# Fitting an antibody to a bacterial RNA-binding protein

An arginine sits in a short loop between a helix and a strand, and both variable domains of our starting antibody reach toward it. It belongs to our target, an RNA-binding protein from Gammaproteobacteria, shown here in what may be just one domain. The structures are all models, so every effect on binding is a prediction and not a measurement.

The target sequence is: MIVADNGLTEGVLAELERALNDHELIKVQLRVAEREDRLAAIEALCQSGRAELVQVIGKMALLYRKNPKPNRNLSNVIRHQG

Our starting Fv is: VH: QVQLQQSDAELVKPGASVKISCKASGYLSPGSSIHWAKQKPEQGLEWIGYIQRLLDAIKYNEKFKGKATLTADKSSSTAYMQLNSLTSEDSAVYFCKRIPDDHWGQGTTLTVSS VL: DIQMTQSPASLSVSVGETVTITCRASENINGNLAWYQQKQGKSPQLLVYAASNLADGVPSRFSGSGSGTQYSLKINSLQSEDFGSYYCQHYYSAPETFGGGTRLEIK

Predicted complex (target, then binder):
Amino acid sequence: MIVADNGLTEGVLAELERALNDHELIKVQLRVAEREDRLAAIEALCQSGRAELVQVIGKMALLYRKNPKPNRNLSNVIRHQG
Amino acid sequence: QVQLQQSDAELVKPGASVKISCKASGYLSPGSSIHWAKQKPEQGLEWIGYIQRLLDAIKYNEKFKGKATLTADKSSSTAYMQLNSLTSEDSAVYFCKRIPDDHWGQGTTLTVSS
Amino acid sequence: DIQMTQSPASLSVSVGETVTITCRASENINGNLAWYQQKQGKSPQLLVYAASNLADGVPSRFSGSGSGTQYSLKINSLQSEDFGSYYCQHYYSAPETFGGGTRLEIK
Repeated sequence: MIVADNGLTEGVLAELERALNDHELIKVQLRVAEREDRLAAIEALCQSGRAELVQVIGKMALLYRKNPKPNRNLSNVIRHQG
Repeated sequence: QVQLQQSDAELVKPGASVKISCKASGYLSPGSSIHWAKQKPEQGLEWIGYIQRLLDAIKYNEKFKGKATLTADKSSSTAYMQLNSLTSEDSAVYFCKRIPDDHWGQGTTLTVSS
Repeated sequence: DIQMTQSPASLSVSVGETVTITCRASENINGNLAWYQQKQGKSPQLLVYAASNLADGVPSRFSGSGSGTQYSLKINSLQSEDFGSYYCQHYYSAPETFGGGTRLEIK
């Protein structure tokens, strides 16, 4: 998913919730020019998503949140455990 | 499953400081956050703040800035909360919890008595 | 700071009844709301996150709903183990404020 300079809009937060529920492990591309603003956005995504920050690589953040009732066809964790 | 073990109850005099620990039983991912909350008898819960090591992120409720200091030991799975300049208003049960999975420690009772 | 107004403050009900507890946020919190149960002398336990998602192991008689500024926790067919205190908490921004709590007592 992508987060731009408009930050954590209602639409971004709804997408975040769906992505974490469906995939559990997600890539977030931060199209935010200033580094300090990118780190603030990552922190806010983790707070709102109640997610673990797994890794930051450049302008990409990897977020994880376990779904107690995962969709085995959509989960990036379950699909990759094979 | 990670469990959080908090340090034992404390009885201290006004003006002292205490350091409450919150130790995970297994690996505590640097990207997890440890949150702290206060609960006085017959009162609700107050959020104090959180610490997350991966971004060096620390957030405080403004009410607790100067009162509480949150730290974490990089070499162990332990987070700490120091409370300074204690008064009777600081007497409470203090909890830690881990995000994302919302596991809570058992609580640490602090009694500040003259 | 976002304030959470939780109601009722206390409720006396019988086993088998349906209970609804509400939380109102002073600003839109976009579904970033959790519900906790706390038994006397124990730590809080997560019931619901993201307004409507049941936490692992929580019985299906619990349900959360709401959006924007208005949120509810519903307990269908109350069981004896459901007595205790309930708290909402938003996690939209810092500080992550709790509601004032609801004490649920057996009639």

Numbering runs sequentially along each chain. Antibody residues carry a VH or VL label, and all others belong to the target, including that arginine, Arg50. We compare each mutant with the running best, which at first is the starting Fv.

## 1. VH I99D

We begin in CDR-H3, where VH Ile99 rests against Arg50, and put in an aspartate. The mutant is strongly disfavored by the calculation, and we keep isoleucine.

The model cannot place this antibody reliably, so we have no new contacts to read. An acid beside an arginine sounds attractive, but it may be poor compensation for lost nonpolar packing.

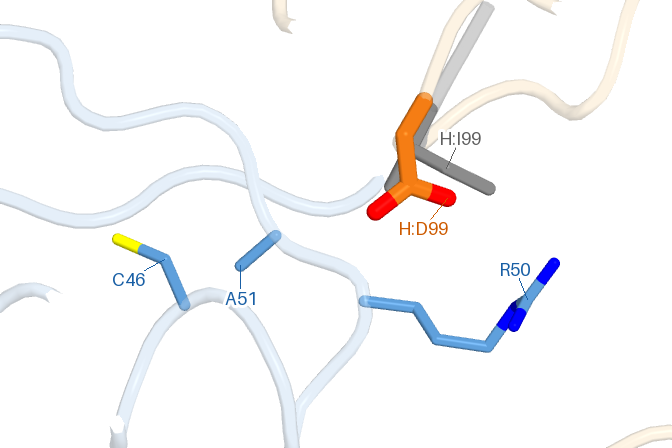
VH I99D, laid onto the earlier design's pose, near Cys46, Arg50 and Ala51, with the old side chain gray, the new one orange and target residues blue. These views use one predicted model apiece and draw its polar contacts as dashes; the text goes by what most predictions agree on, which may be fewer bonds.

## 2. VH A57K

In CDR-H2, VH Ala57 lies against the helix residue Glu43. With lysine here, predicted affinity is far lower, so alanine stays.

No dependable binding geometry emerges. The charges are complementary, but a long side chain may not fit where a methyl group sits.

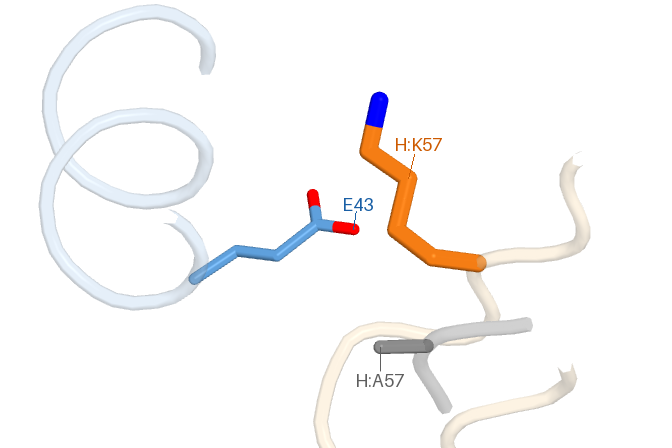
VH A57K beside Glu43.

## 3. VH L54I

VH Leu54, also in CDR-H2, touches Leu53 on the target's strand. We swap it for isoleucine, and the calculation shows no real preference. The running best stands.

Isoleucine keeps the Leu53 contact, which suggests that either branching pattern supplies enough hydrophobic surface.

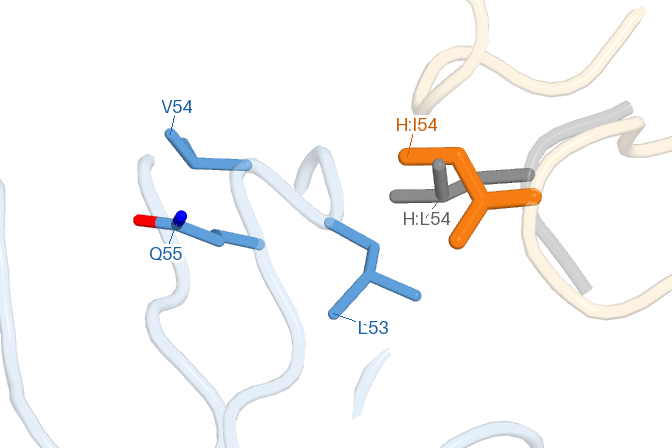
VH L54I with Leu53, Val54 and Gln55.

## 4. VL S93Y

Over in CDR-L3, VL Ser93 only grazes Gln47. Tyrosine leaves predicted affinity about where it is, and we stay with serine.

The ring makes equally faint contact with Gln47, so its extra bulk apparently finds little to cover.

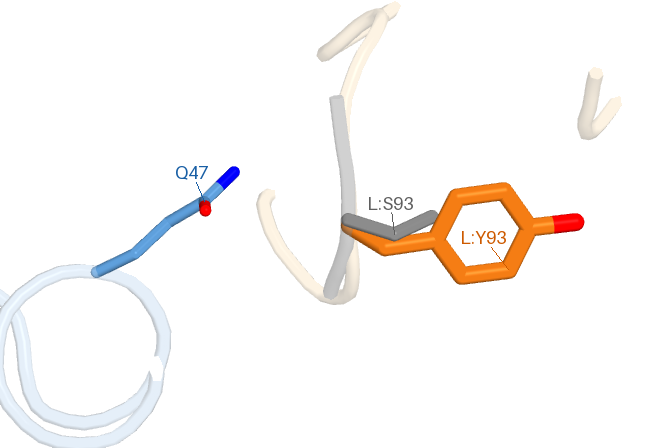
VL S93Y near Gln47.

## 5. VH I99Y

We return to VH Ile99, against Arg50, this time with tyrosine. The change is computed to be highly unfavorable, and we drop it.

The model settles on no trustworthy arrangement. Since both a small acid and a large aromatic fare badly, I infer that this spot prefers a compact aliphatic shape.

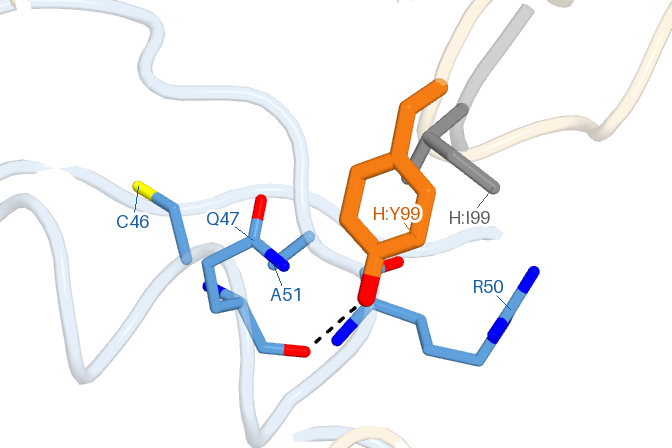
VH I99Y with Cys46, Gln47, Arg50 and Ala51.

## 6. VL N30R

VL Asn30, in CDR-L1, leans on the helix residue Leu13. What happens with arginine? Predicted affinity hardly moves, and asparagine remains.

Arginine leans on Leu13 too. It forms no salt bridge with nearby Glu10, so the added charge seems to go unused.

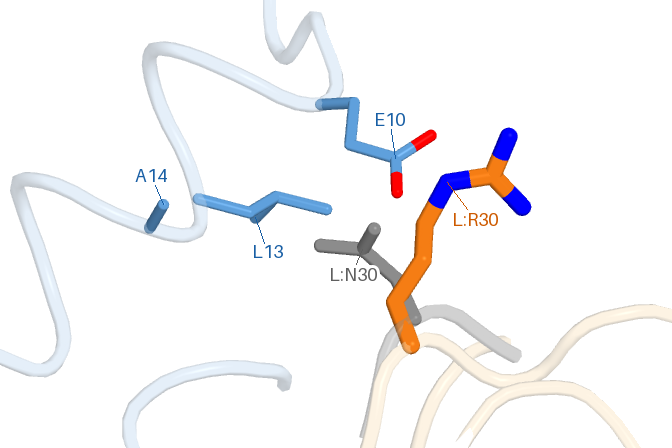
VL N30R near Glu10, Leu13 and Ala14.

## 7. VL A50L

In CDR-L2, VL Ala50 sits against Glu17, and we enlarge it to leucine. Predicted affinity is lower, so we keep alanine.

Leucine only brushes Glu17 and Ser48. Elsewhere, VL Tyr49 gains contact with Arg50 and VL Tyr91 with Gln47, but VH Ser29 loses its packing against Glu52, VH Ala57 against Glu43, and VL Tyr92 against Leu13. The larger side chain probably disturbs the fit across both domains.

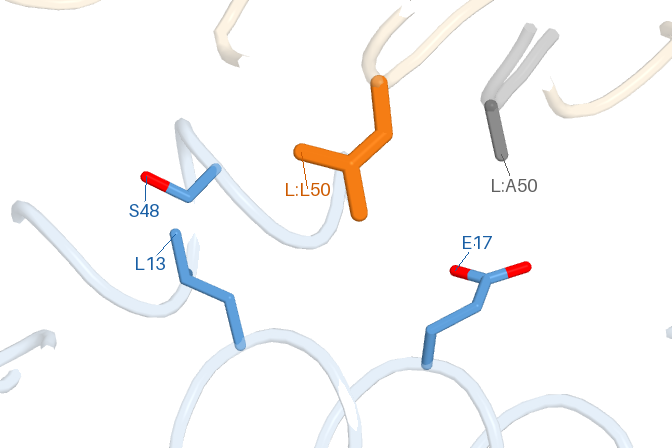
VL A50L among Leu13, Glu17 and Ser48.

## 8. VL N53R

Further along CDR-L2, VL Asn53 hydrogen-bonds to Glu17. Replacing it with arginine is favored by the calculation, and this mutant becomes the running best.

Arginine forms a salt bridge with Glu17, and it both touches and hydrogen-bonds to Asn21. These contacts plausibly outweigh the cost of approaching the like-charged Arg65, though this comparison cannot separate the effect of charge from that of size.

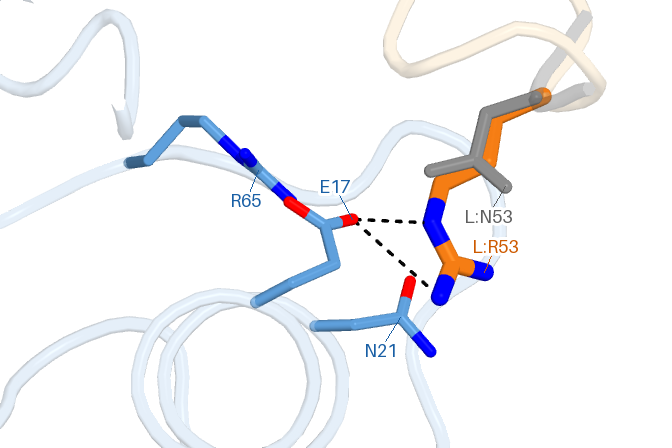
VL N53R with Glu17, Asn21 and Arg65.

## 9. VL N32L

Back in CDR-L1, VL Asn32 lies against Ser48 at the end of a helix. We try leucine, and predicted affinity is higher. We carry it forward along with VL Arg53.

Leucine keeps the Ser48 contact and also reaches Leu13, while VH Tyr50 picks up a contact with Gln47. The likely benefit is a side chain that spans the two helices and covers hydrophobic surface.

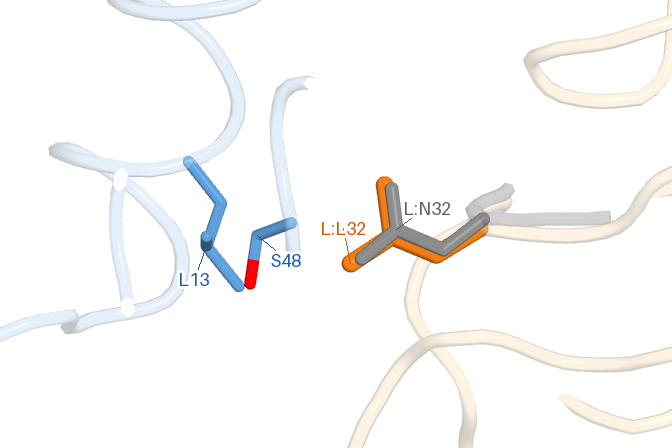
VL N32L with Leu13 and Ser48.

## 10. VH P100W

VH Pro100, in CDR-H3, rests on Ala51 and Glu52. Tryptophan in its place is computed to be roughly neutral, and proline stays.

The indole keeps Glu52 and trades Ala51 for Tyr64 and Lys66. Meanwhile, VL Ala50 gains contact with Glu17, and VH Lys59 loses a salt bridge to Glu43. The gains and losses may simply cancel.

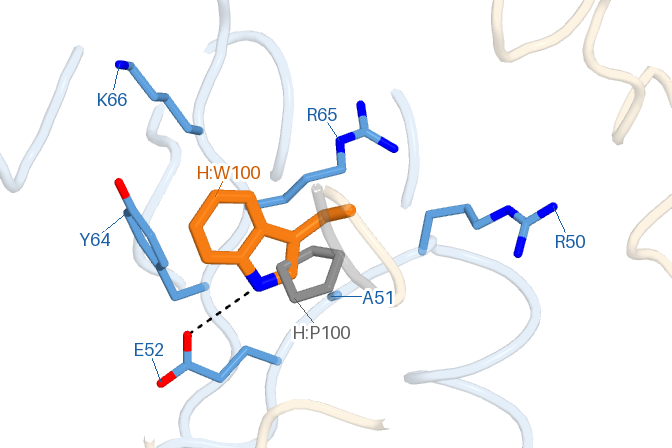
VH P100W with Arg50, Ala51, Glu52, Tyr64, Arg65 and Lys66.

## 11. VL D56L

At the end of CDR-L2, VL Asp56 touches Pro68. We make it a leucine, which the calculation treats much the same, so the running best is unchanged.

Leucine also touches Pro68. This peripheral contact seems indifferent to whether the side chain is acidic or oily.

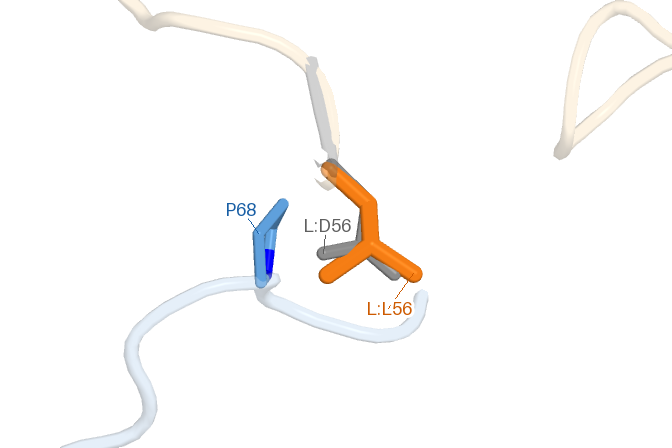
VL D56L beside Pro68.

## 12. VL S93Y

In the current background, VL Ser93 has no consistent contact with the target, and we try tyrosine again. Predicted affinity is essentially unchanged, and serine is retained.

The ring merely skims Gln47. In both backgrounds, this position appears too marginal for bulk to help.

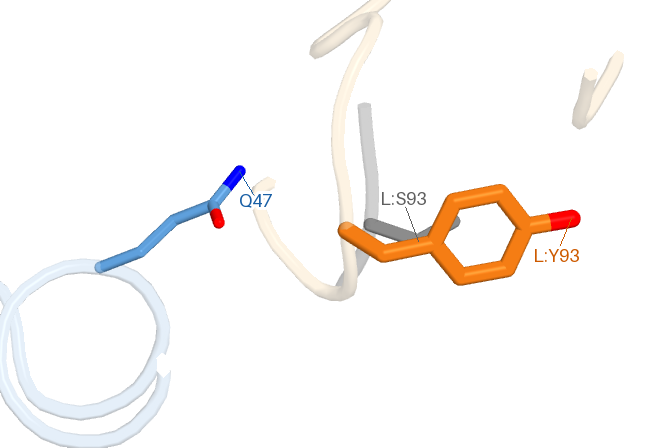
VL S93Y in the current background, near Gln47.

## 13. VH L55M

VH Leu55, in CDR-H2, nestles between helix and strand, against Ile42, Glu43 and Leu53. Methionine is neither favored nor disfavored by the calculation, so we keep leucine.

It holds on to Ile42 and Leu53 and exchanges Glu43 for Leu39, while VL Ala50 gains contact with Glu17. This hydrophobic patch seems to accept either shape.

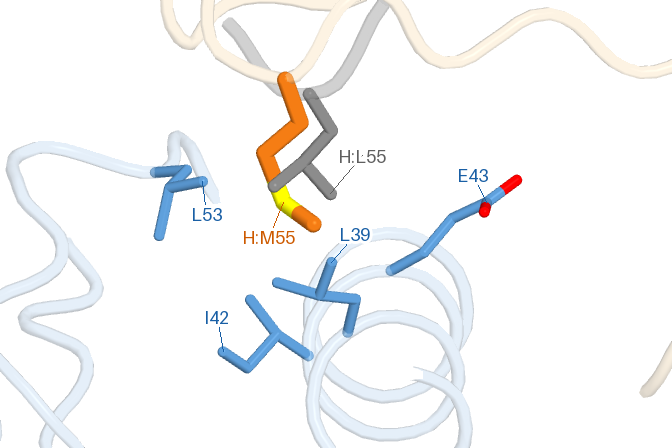
VH L55M among Leu39, Ile42, Glu43 and Leu53.

## 14. VH K59T

VH Lys59, in CDR-H2, forms a salt bridge with Glu43 in the running best. We shorten it to threonine and see little difference in predicted affinity. Lysine stays.

Threonine hydrogen-bonds to Glu43, and VH Pro100 loses touch with Ala51. A neutral donor apparently serves about as well as a charge here.

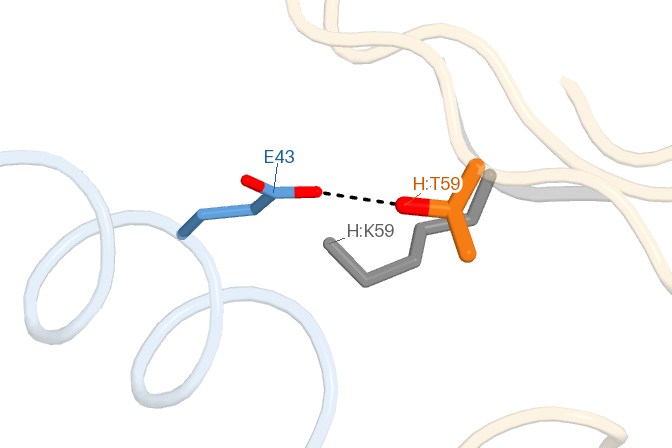
VH K59T beside Glu43.

## 15. VL L32R

Now we revisit VL Leu32, which spans Leu13 and Ser48, with arginine. The two come out about level in the calculation, and leucine remains.

Arginine touches both residues and adds hydrogen bonds, including one to the backbone of Leu13. VL Tyr49 also meets Pro68. Leucine and arginine both reach Leu13 where asparagine does not, so reach may matter more than being purely hydrophobic.

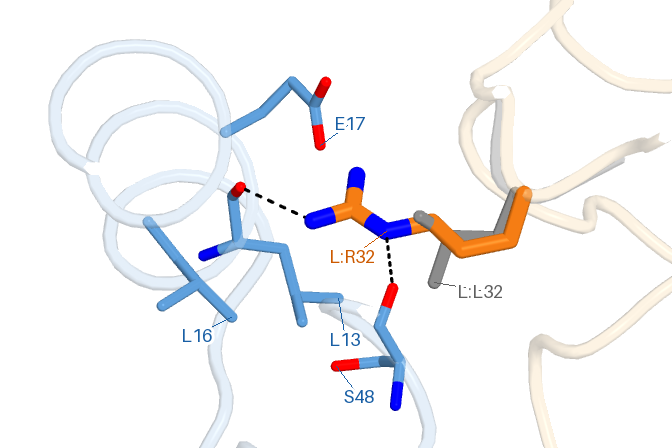
VL L32R with Leu13, Leu16, Glu17 and Ser48.

## 16. VH G31Y

In CDR-H1, VH Gly31 makes a backbone-to-backbone hydrogen bond with Leu53. Giving it a tyrosine side chain is computed to be very unfavorable, and we keep glycine.

That hydrogen bond disappears, and tyrosine makes only glancing contact with Leu53 and Val54. The salt bridge from VH Lys59 to Glu43 goes too. In this pose, glycine probably allows a close approach to the strand that a ring obstructs.

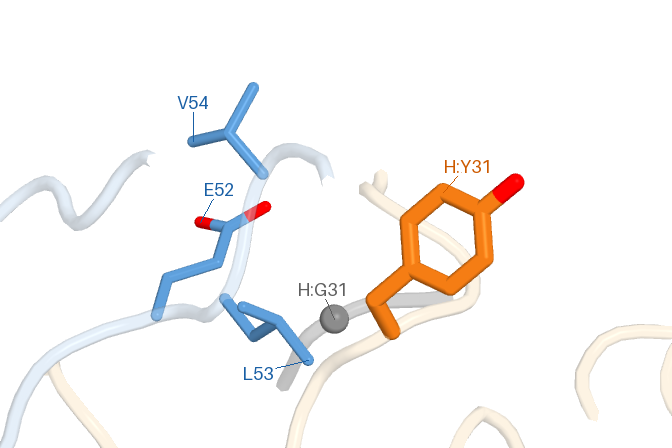
VH G31Y near Glu52, Leu53 and Val54.

## 17. VL R53L

VL Arg53 pairs with Glu17, hydrogen-bonds to Asn21 and lies close to Arg65. With leucine instead, predicted affinity is about the same, so arginine stays.

Leucine scarcely reaches any of them, and the contacts do not readily explain the tie. Relief of repulsion from Arg65 may offset the lost bonds. Either way, we cannot call the salt bridge essential.

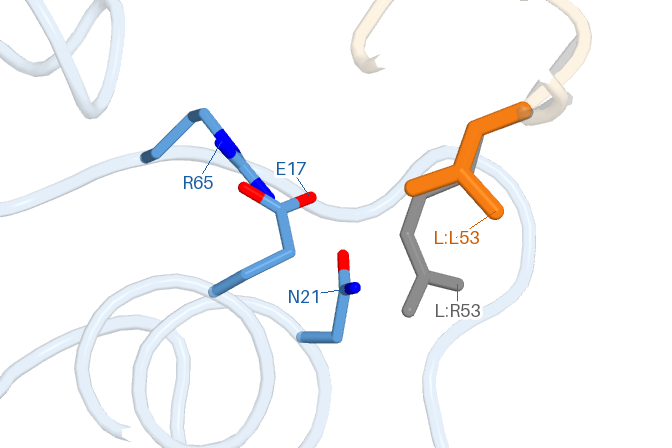
VL R53L with Glu17, Asn21 and Arg65.

## 18. VL Y91K

In CDR-L3, VL Tyr91 lies against Ser48 and Arg50, and we replace it with lysine. The mutation is computed to be favorable, giving us a new running best.

Lysine touches and hydrogen-bonds to Gln47, and the antibody shifts on the target. VH Ser33 and VH His35 now hydrogen-bond to Glu43, with the histidine also resting against it. VH Tyr50 gives up its hydrogen bond to Glu43 and its contact with Gln47, and VH Gly31 loses its backbone bond to Leu53. The gain may therefore reflect the whole new fit as much as the lysine's own bond.

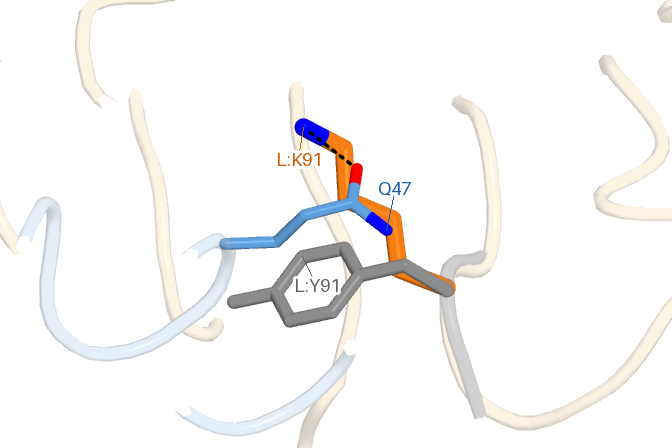
VL Y91K beside Gln47, with the old binder laid onto the new pose.

## What this target wants

The best design overall carries VL N32L, N53R and Y91K. Its predicted affinity is far higher than that of the start, and its interface is modeled with confidence.

Its sequence is: VH: QVQLQQSDAELVKPGASVKISCKASGYLSPGSSIHWAKQKPEQGLEWIGYIQRLLDAIKYNEKFKGKATLTADKSSSTAYMQLNSLTSEDSAVYFCKRIPDDHWGQGTTLTVSS VL: DIQMTQSPASLSVSVGETVTITCRASENINGLLAWYQQKQGKSPQLLVYAASRLADGVPSRFSGSGSGTQYSLKINSLQSEDFGSYYCQHKYSAPETFGGGTRLEIK

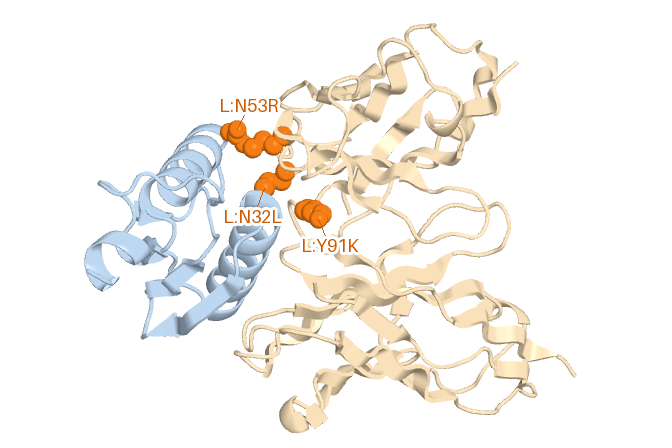
The whole final complex, with the target pale blue, the antibody pale orange and the side chains that differ from the start as orange spheres.

The predictions favor hydrogen-bond donors facing Glu43 and Gln47. In the final model, VH Ser33 and VH His35 serve Glu43, while VL Lys91 and VL Glu96 both bond to Gln47. Arg50 is held by VH Pro100, VL Tyr49 and the backbone of VH Asp101.

Around these polar contacts, the calculation favors well-fitted packing. It prefers compact isoleucine at VH 99, now against Cys46 and Gln47, and accepts medium-sized hydrophobic side chains at VH 54 and VH 55, over Leu53. VL 32 does best with enough reach to cover Leu13, as leucine or arginine. At VL 53, facing Glu17, arginine is favored over asparagine, although leucine later matches it.

The predictions argue against enlarging VH Gly31, VH Ala57 or VL Ala50, and against aspartate or tyrosine at VH 99, though all of these are tested before the pose shifts. The mutations tried at VL 30, VL 56 and VL 93 bring no predicted gain. Above all, a nearby opposite charge is not enough: the calculation seems to ask first that the side chain fit.